Mutations in a minibinder against a Chromatiaceae diphosphokinase

The target is 2-amino-4-hydroxy-6-hydroxymethyldihydropteridine diphosphokinase from Chromatiaceae.

Target sequence: MKDYYIGLGCNLNPARGTRAMLEALLDLAPEIGISRIVATAPVGVVTDALYYNAVVRLRSPEEPATLKTRLIAIETRLGRNRDRCGRACPELPADLDILCCLTPGAHPVLADLPPEPFFQPLILELWAALGLRLPCSPLPVATGIPLLVHGQCCGLQTVFAFHVPACRAVGAARWLSG

Starting binder sequence: NGKTIEELGKELIPFIKQTMADNGFKAEKFDEKRFYDLSDAGIDKFVKQNGLSLDQFIALMAYFVDSVMRAR

The predicted pose of the binder on its target:
């Protein structure tokens, strides 16, 4: 059993893409940890090239190569076409990348920190929420974006134990009718 | 735009419901996936039409999600 930390990235319909990635990860494991979902935009444009990023902790007995194969299959199913892009492919409908893998209960070391500056604040906050000793000082985290996944809210703040509820709420149908 | 988040949120809700009606989406044939696809599209359109900032977009996402959760 290993604790995988998976980086999520999406800039094509990012709320829909992020929801679909989280749903697919919940098909692999019944419970996941989810960081805040953060967004950035280019200067002067609100919605063009808007990226969502998050970090997921997923427990799996599978070896890293087997899990990577499953993550690539998810990306492909969600519309990522690696074979079409020769150079600069600006669209990223789904990106699922293994950032590190820990033995359950092990404390991360500095080498476990991903090099991407946008993942570092998220994974540090998630490690802190899991009660792990941090390998460095926590970093400021951008305002989280809320997202409904299986009728449950995530993204505003780190959720260390997110799972599909036994009885799904019908609030969206009531909201539409009201 | 000089409107508060609450004023914008009160405008957003009927805008999303109109977006759903324009696409033939009905509560009697509820499809959860299509609901979120249309609500995401409606929010994006509202934000673009009103020239809203990233911070206002995030606050309106929270307003919408809170509205849905309260209906439960």
């Amino acid at each position: 059993m290993k604790d995988y930390y998976i980086g999520l990235g999406c800039n094509l319909n990012p709320a829909r893409g992020t929801r679909a990635m989280l749903e697919a990860l919940l098909d692999l494991a019944p419970e996941i940890g989810i960081s805040r979902i953060v967004a950035t935009a280019p200067v002067g444009v609100v919605t063009d090239a808007l990226y969502y990023n998050a970090v997921v902790r997923l427990r799996s007995p599978e070896e890293p190569a087997t899990l990577k194969t499953r993550l690539i299959a998810i990306e492909t199913r969600l519309g990522r076409n690696r074979d079409r892009c020769g150079r600069a492919c600006p669209e990223l409908p789904a990106d699922l990348d293994i950032l590190c893998c820990l033995t359950p209960g092990a404390h991360p070391v500095l080498a476990d920190l991903p090099p991407e500056p946008f993942f570092q604040p998220l994974i540090l906050e998630l490690w802190a929420a899991l009660g792990l000793r941090l390998p460095c000082s926590p970093l400021p985290v951008a305002t989280g974006i809320p997202l409904l996944v299986h009728g449950q809210c995530c993204g505003l703040q780190t959720v260390f134990a997110f799972h599909v509820p036994a009885c799904r709420a019908v609030g969206a149908a009531r909201w539409l009718s009201g | 735009n000089g409107k508060t988040i609450e004023e914008l949120g009160k405008e957003l809700i009927p805008f999303i419901k109109q977006t759903m009606a324009d696409n033939g989406f009905k509560a009697e044939k509820f499809d959860e996936k299509r609901f979120y696809d249309l609500s995401d599209a409606g929010i994006d359109k509202f934000v673009k039409q009103n020239g809203l900032s990233l911070d206002q977009f995030i606050a309106l996402m929270a307003y919408f999600v809170d509205s849905v959760m309260r209906a439960r």

All structures and binding outcomes here are computed predictions, with no experimental affinity measurements behind them.

The first mutant, F35L with L52A, leaves the binder far weaker in prediction than the starting design, which serves as the initial reference. Binder F35, in helix 2, rests against target A172 and W175, while the binder's loop residue L52 has no consistent target contact. The mutant yields no reliable bound model. Loss of the aromatic ring beside W175 is a plausible cause, but the two mutations cannot be separated.

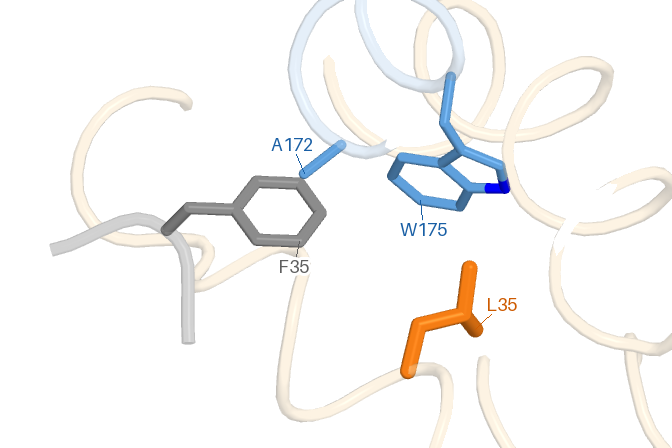
F35L is overlaid on the reference pose near target A172 and W175, with the old side chain gray, the new one orange and target residues blue. The close-ups each come from a single predicted structure, whose polar contacts are dashed; the text goes by what most predictions agree on, which may be fewer bonds.

With D40F in place, the binder is predicted to underperform the reference by a wide margin. Binder D40, in helix 2, forms a salt bridge with target R19, and no dependable complex emerges once it is replaced. Phenylalanine is bulky and uncharged, so it probably deprives the arginine of a suitable partner.

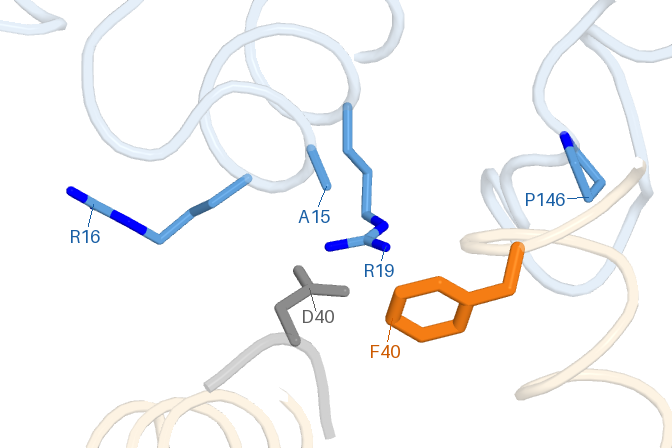
D40F is overlaid on the reference pose beside target A15, R16 and R19.

R72K is expected to leave binding about unchanged, so the reference stands. The binder's terminal arginine hydrogen bonds to the backbone of target G151 and lies against A169 and G171. Lysine keeps the hydrogen bond and the A169 contact but loses G171, while binder K48 gains a salt bridge with target D48. Either long, basic side chain seems adequate here.

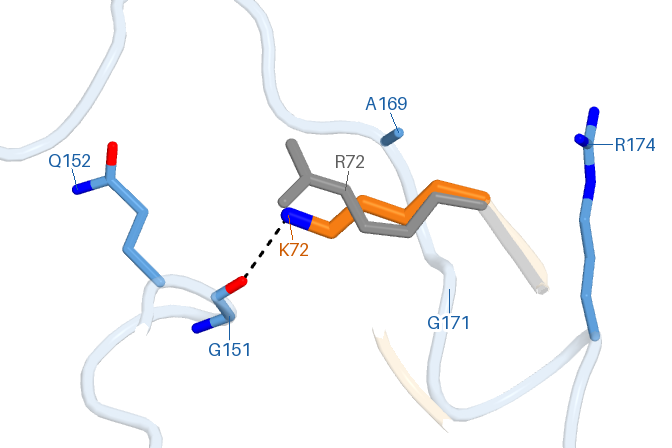
R72K is shown near target G151, A169 and G171.

L54F with A62M amounts to a large downgrade to predicted binding. Both positions lie in binder helix 3, where L54 touches target L50 and A62 touches target P146. The mutant cannot be placed on the target with confidence. Both replacements add bulk and may crowd the interface, although this pair alone does not show which is responsible.

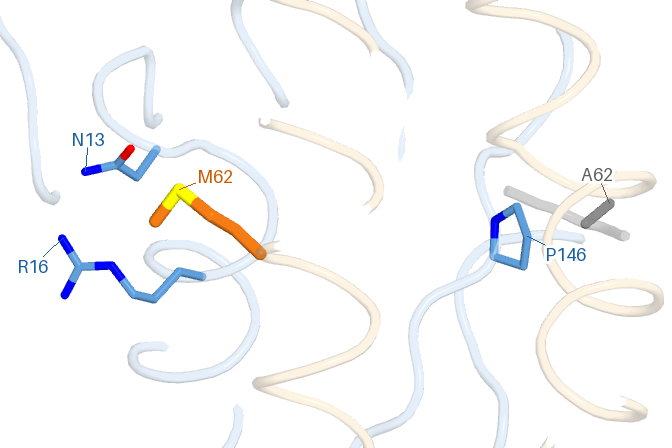
A62M is overlaid on the reference pose near target N13, R16 and P146.

M20I leaves an about equally good binder in the model and is not carried forward. Binder M20, in helix 1, reaches target W175 and L176, whereas the shorter, branched isoleucine reaches only L176. Elsewhere, binder V47 and L52 engage target V46, and binder L54 meets target A41. The contact between methionine and W175 thus appears dispensable, or is offset by these gains.

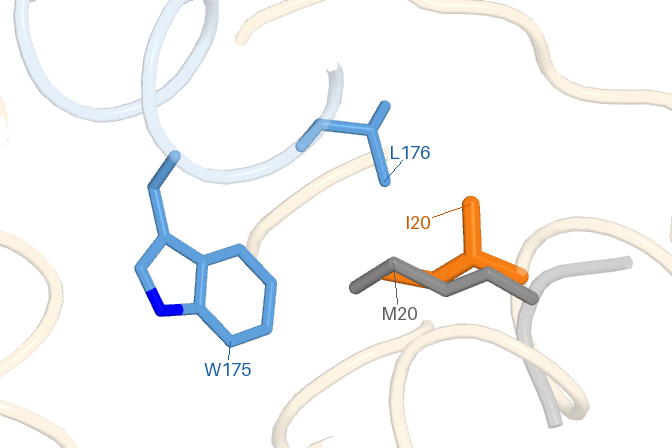
M20I is shown beside target W175 and L176.

With Y36Q in place, the computed binding falls far below that of the reference. Binder Y36, in helix 2, lies against target R19 and L148, and the glutamine mutant has no trustworthy bound structure. A tyrosine ring can cover both an arginine side chain and a leucine. Glutamine offers much less nonpolar surface, which may account for the loss.

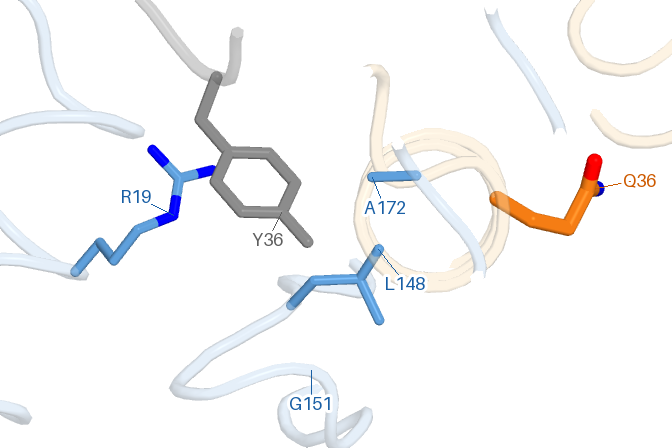
Y36Q is overlaid on the reference pose near target R19 and L148.

F64W is predicted to strengthen binding, and this mutant becomes the reference. Binder position 64, in helix 3, contacts target W175 both before and after, and the larger indole ring probably fills the space beside it more fully. The wider interface also shifts. Binder D40 gains contact with target R16, binder V47 meets target V46, and binder K48 pairs with target D48. Binder D37, M61 and R72 lose their contacts with target R16, P146 and A169, respectively.

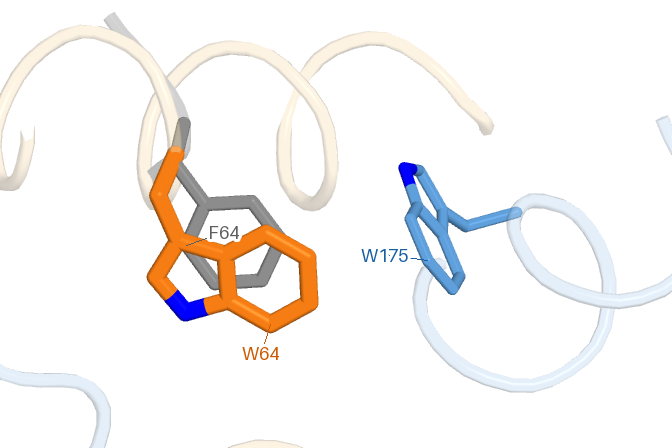
F64W is shown next to target W175.

K26Q counts as a downgrade to modelled binding and is set aside. Binder K26 sits in a loop and only grazes target L176, and glutamine makes no lasting target contact. Binder M20 loses target W175, binder A27 loses target L176 and binder D40 loses target R16, while binder K17, D37 and M61 gain contacts. These mixed changes do not clearly explain the decline.

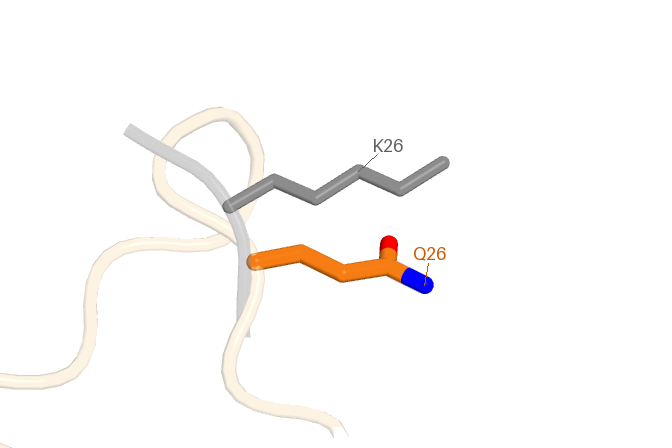
K26Q is shown with no target residue close enough to be drawn.

R72Y leaves a much weaker binder by prediction. In the current reference, binder R72 rests on target G171, and the tyrosine mutant gives no credible bound arrangement. Since lysine was tolerated here earlier, the position may need positive charge or flexibility, both of which an aromatic ring gives up.

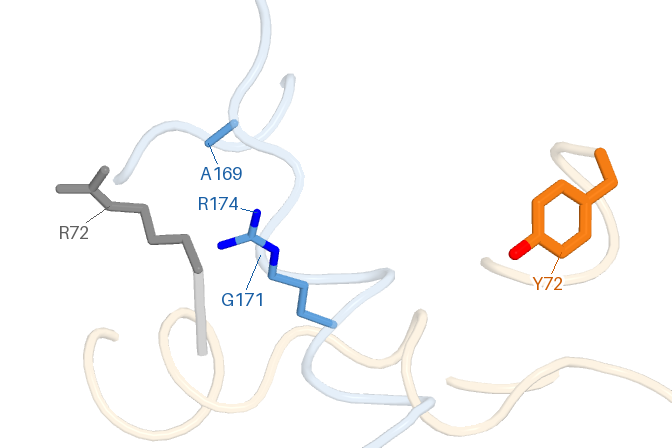
R72Y is overlaid on the reference pose near target A169, G171 and R174.

With S67L and V68R in place, the binder is predicted to fall well short of the reference. In binder helix 3, S67 hydrogen bonds to target W175, while V68 nestles among target L148, A172 and W175. L67 loses the hydrogen bond and scarcely reaches the tryptophan, and R68 retains L148 and A172 but not W175. Binder M20 also loses W175, and binder K17 loses its hydrogen bond to the target G178 backbone. A looser hold on W175 and a charge in a nonpolar patch are likely costs, but neither mutation is tested alone.

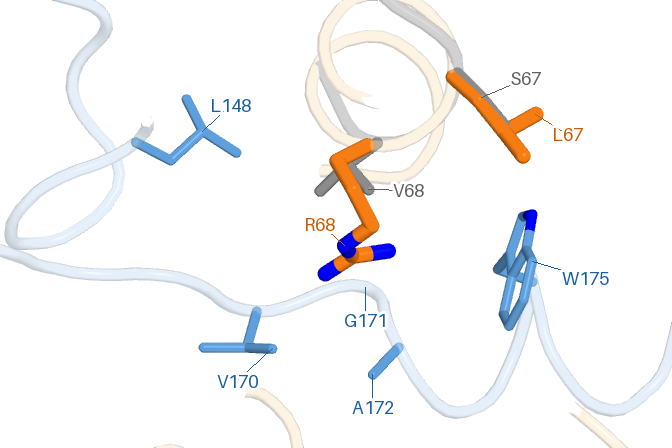
V68R and S67L are shown near target L148, A172 and W175.

F57Y with A62K is expected to strengthen binding, and both mutations pass into the new reference. In binder helix 3, Y57 preserves the phenylalanine's contacts with target V46, L50, Y52 and I145 and adds a hydrogen bond to target Y52. Where A62 only brushes target P146, the long lysine chain lies against P146 and L156. Binder K17 and F30 also gain target L176 and binder D37 regains target R16, while binder M20 loses target W175. This comparison does not divide the benefit between the two mutations.

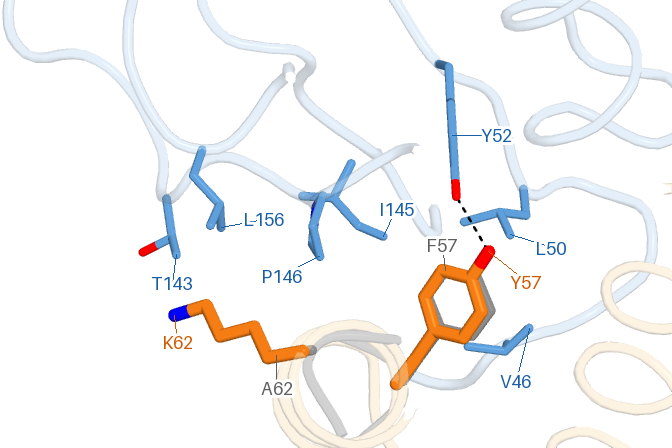
F57Y and A62K are shown among target V46, L50, Y52, I145, P146 and L156.

E32D with A71Q represents a severe downgrade to computed binding. Binder E32, in helix 2, forms a salt bridge with target R168, and binder A71, in helix 3, sits against target R174 and W175. No reliable complex is obtained for the mutant. The shorter aspartate may fail to reach the arginine, or glutamine may be too large for the alanine's place, and the result does not distinguish these possibilities.

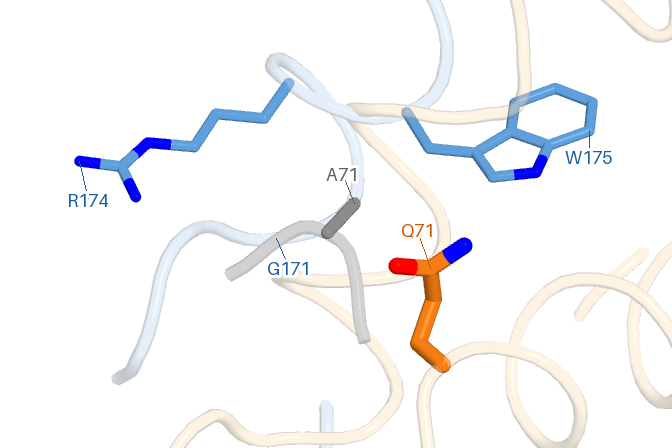
A71Q is overlaid on the reference pose near target G171, R174 and W175.

The reversion Y57F leaves the binder far weaker in prediction, with no dependable bound model. It removes only the hydroxyl with which binder Y57 hydrogen bonds to target Y52, keeping the ring that lies among target V46, L50 and I145. The hydroxyl therefore appears important in this background, and A62K without it brings no improvement. Earlier designs with A62 accommodate F57, so the need for tyrosine may depend on the lysine.

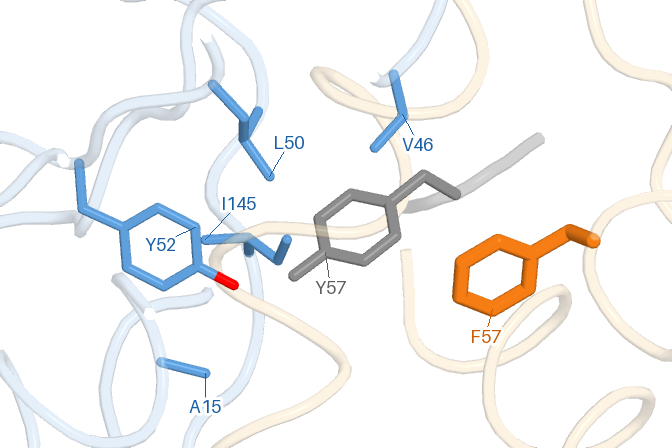
Y57F is overlaid on the reference pose among target V46, L50, Y52 and I145.

With L54F in place, this time alone, the binder is predicted to underperform the reference substantially. Binder L54 now lies along target strand residues A39 and T40 and the adjoining A41. Phenylalanine keeps only A39 of these and touches target L50. Binder L52 loses its backbone hydrogen bond to target V46, binder K48 loses target T47, and binder Y57 loses target I145. The rigid ring seems to disturb its neighbors, which may also have contributed to the earlier result with A62M.

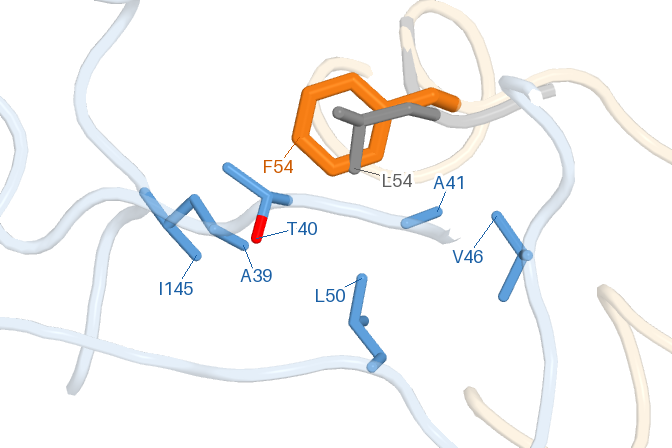
L54F is shown near target A39, T40, A41 and L50.

D40E is predicted to strengthen binding and is adopted into the reference. Glutamate at this binder position keeps the contact with target A15 and the salt bridge with target R19, but gives up a hydrogen bond to the target R16 backbone. Binder D37 now also pairs with R19, and binder R72 regains target G171 and its hydrogen bond to the G151 backbone. Binder L52, L54 and M69 lose interactions with target V46, A41 and L148, respectively. Unlike phenylalanine, glutamate preserves the charge, and its extra length may let both acids engage R19.

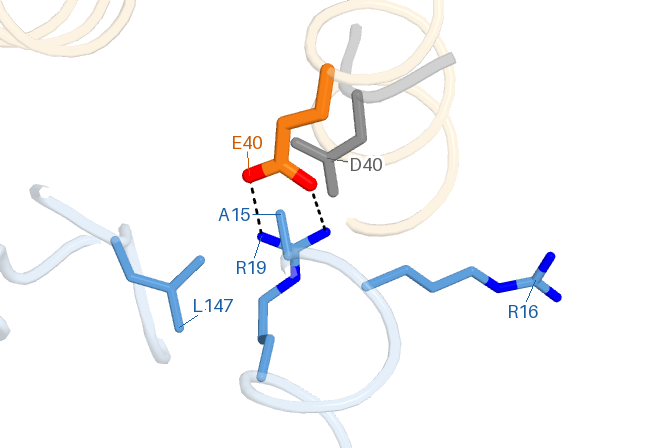
D40E is shown beside target A15, R16 and R19.

Y57F, applied to the reference carrying E40, again registers as a large downgrade to predicted binding. Binder Y57 contacts target V46, L50 and I145 and hydrogen bonds to target Y52, whereas the phenylalanine mutant cannot be confidently positioned. The agreement between the two backgrounds supports a role for the hydroxyl when binder K62 is present.

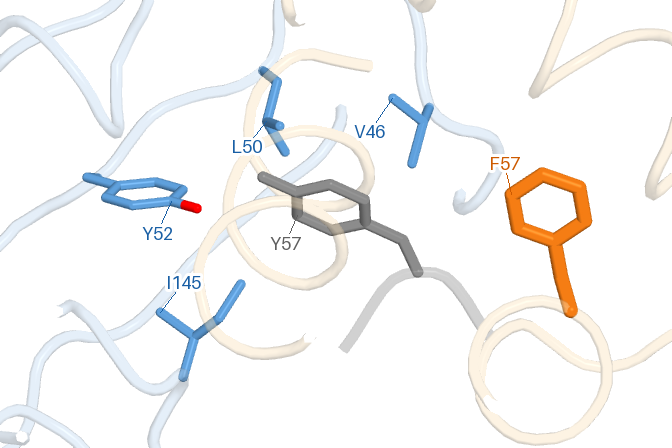
Y57F is overlaid on the pose of the E40 reference near target V46, L50, Y52 and I145.

The best design overall carries D40E, F57Y, A62K and F64W. Its interface is modelled with confidence, and its predicted binding is far better than that of the starting design.

Final binder sequence: NGKTIEELGKELIPFIKQTMADNGFKAEKFDEKRFYDLSEAGIDKFVKQNGLSLDQYIALMKYWVDSVMRAR

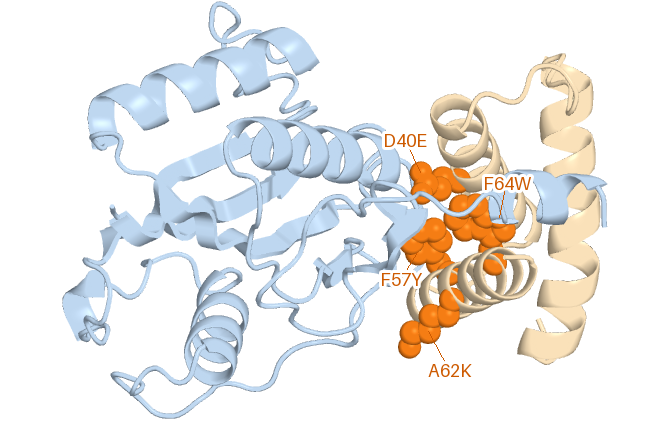
The whole final complex is shown with the target pale blue, the binder pale orange and the side chains that differ from the start as orange spheres.

The predictions favor a binder that encloses target W175 in mostly nonpolar side chains. Binder I13, I16, K17, F35, W64, V68 and A71 surround it, and S67 supplies a hydrogen bond. Tryptophan is preferred to phenylalanine at binder position 64. The support for keeping F35, S67, V68 and A71 is less direct, because each was changed only as part of a pair.

Around target R16 and R19, the predictions favor acidic side chains, with aspartate at binder position 37 and glutamate at 40, together with the ring of binder Y36 across target R19 and L148. Binder E32 similarly pairs with target R168. Along binder helix 3, they favor leucine at 54, tyrosine at 57 to hydrogen bond with target Y52, and, in combination with that tyrosine, lysine at 62 against target P146 and L156. Binder position 72 accepts either long, basic side chain, position 20 tolerates methionine or isoleucine, and K26 is better retained despite its marginal contact.

The changes to avoid, on these predictions, are aromatic rings at binder positions 40, 54 and 72, glutamine at 26 or 36, added bulk and charge at 67 and 68 together, and removal of the Y57 hydroxyl alongside K62.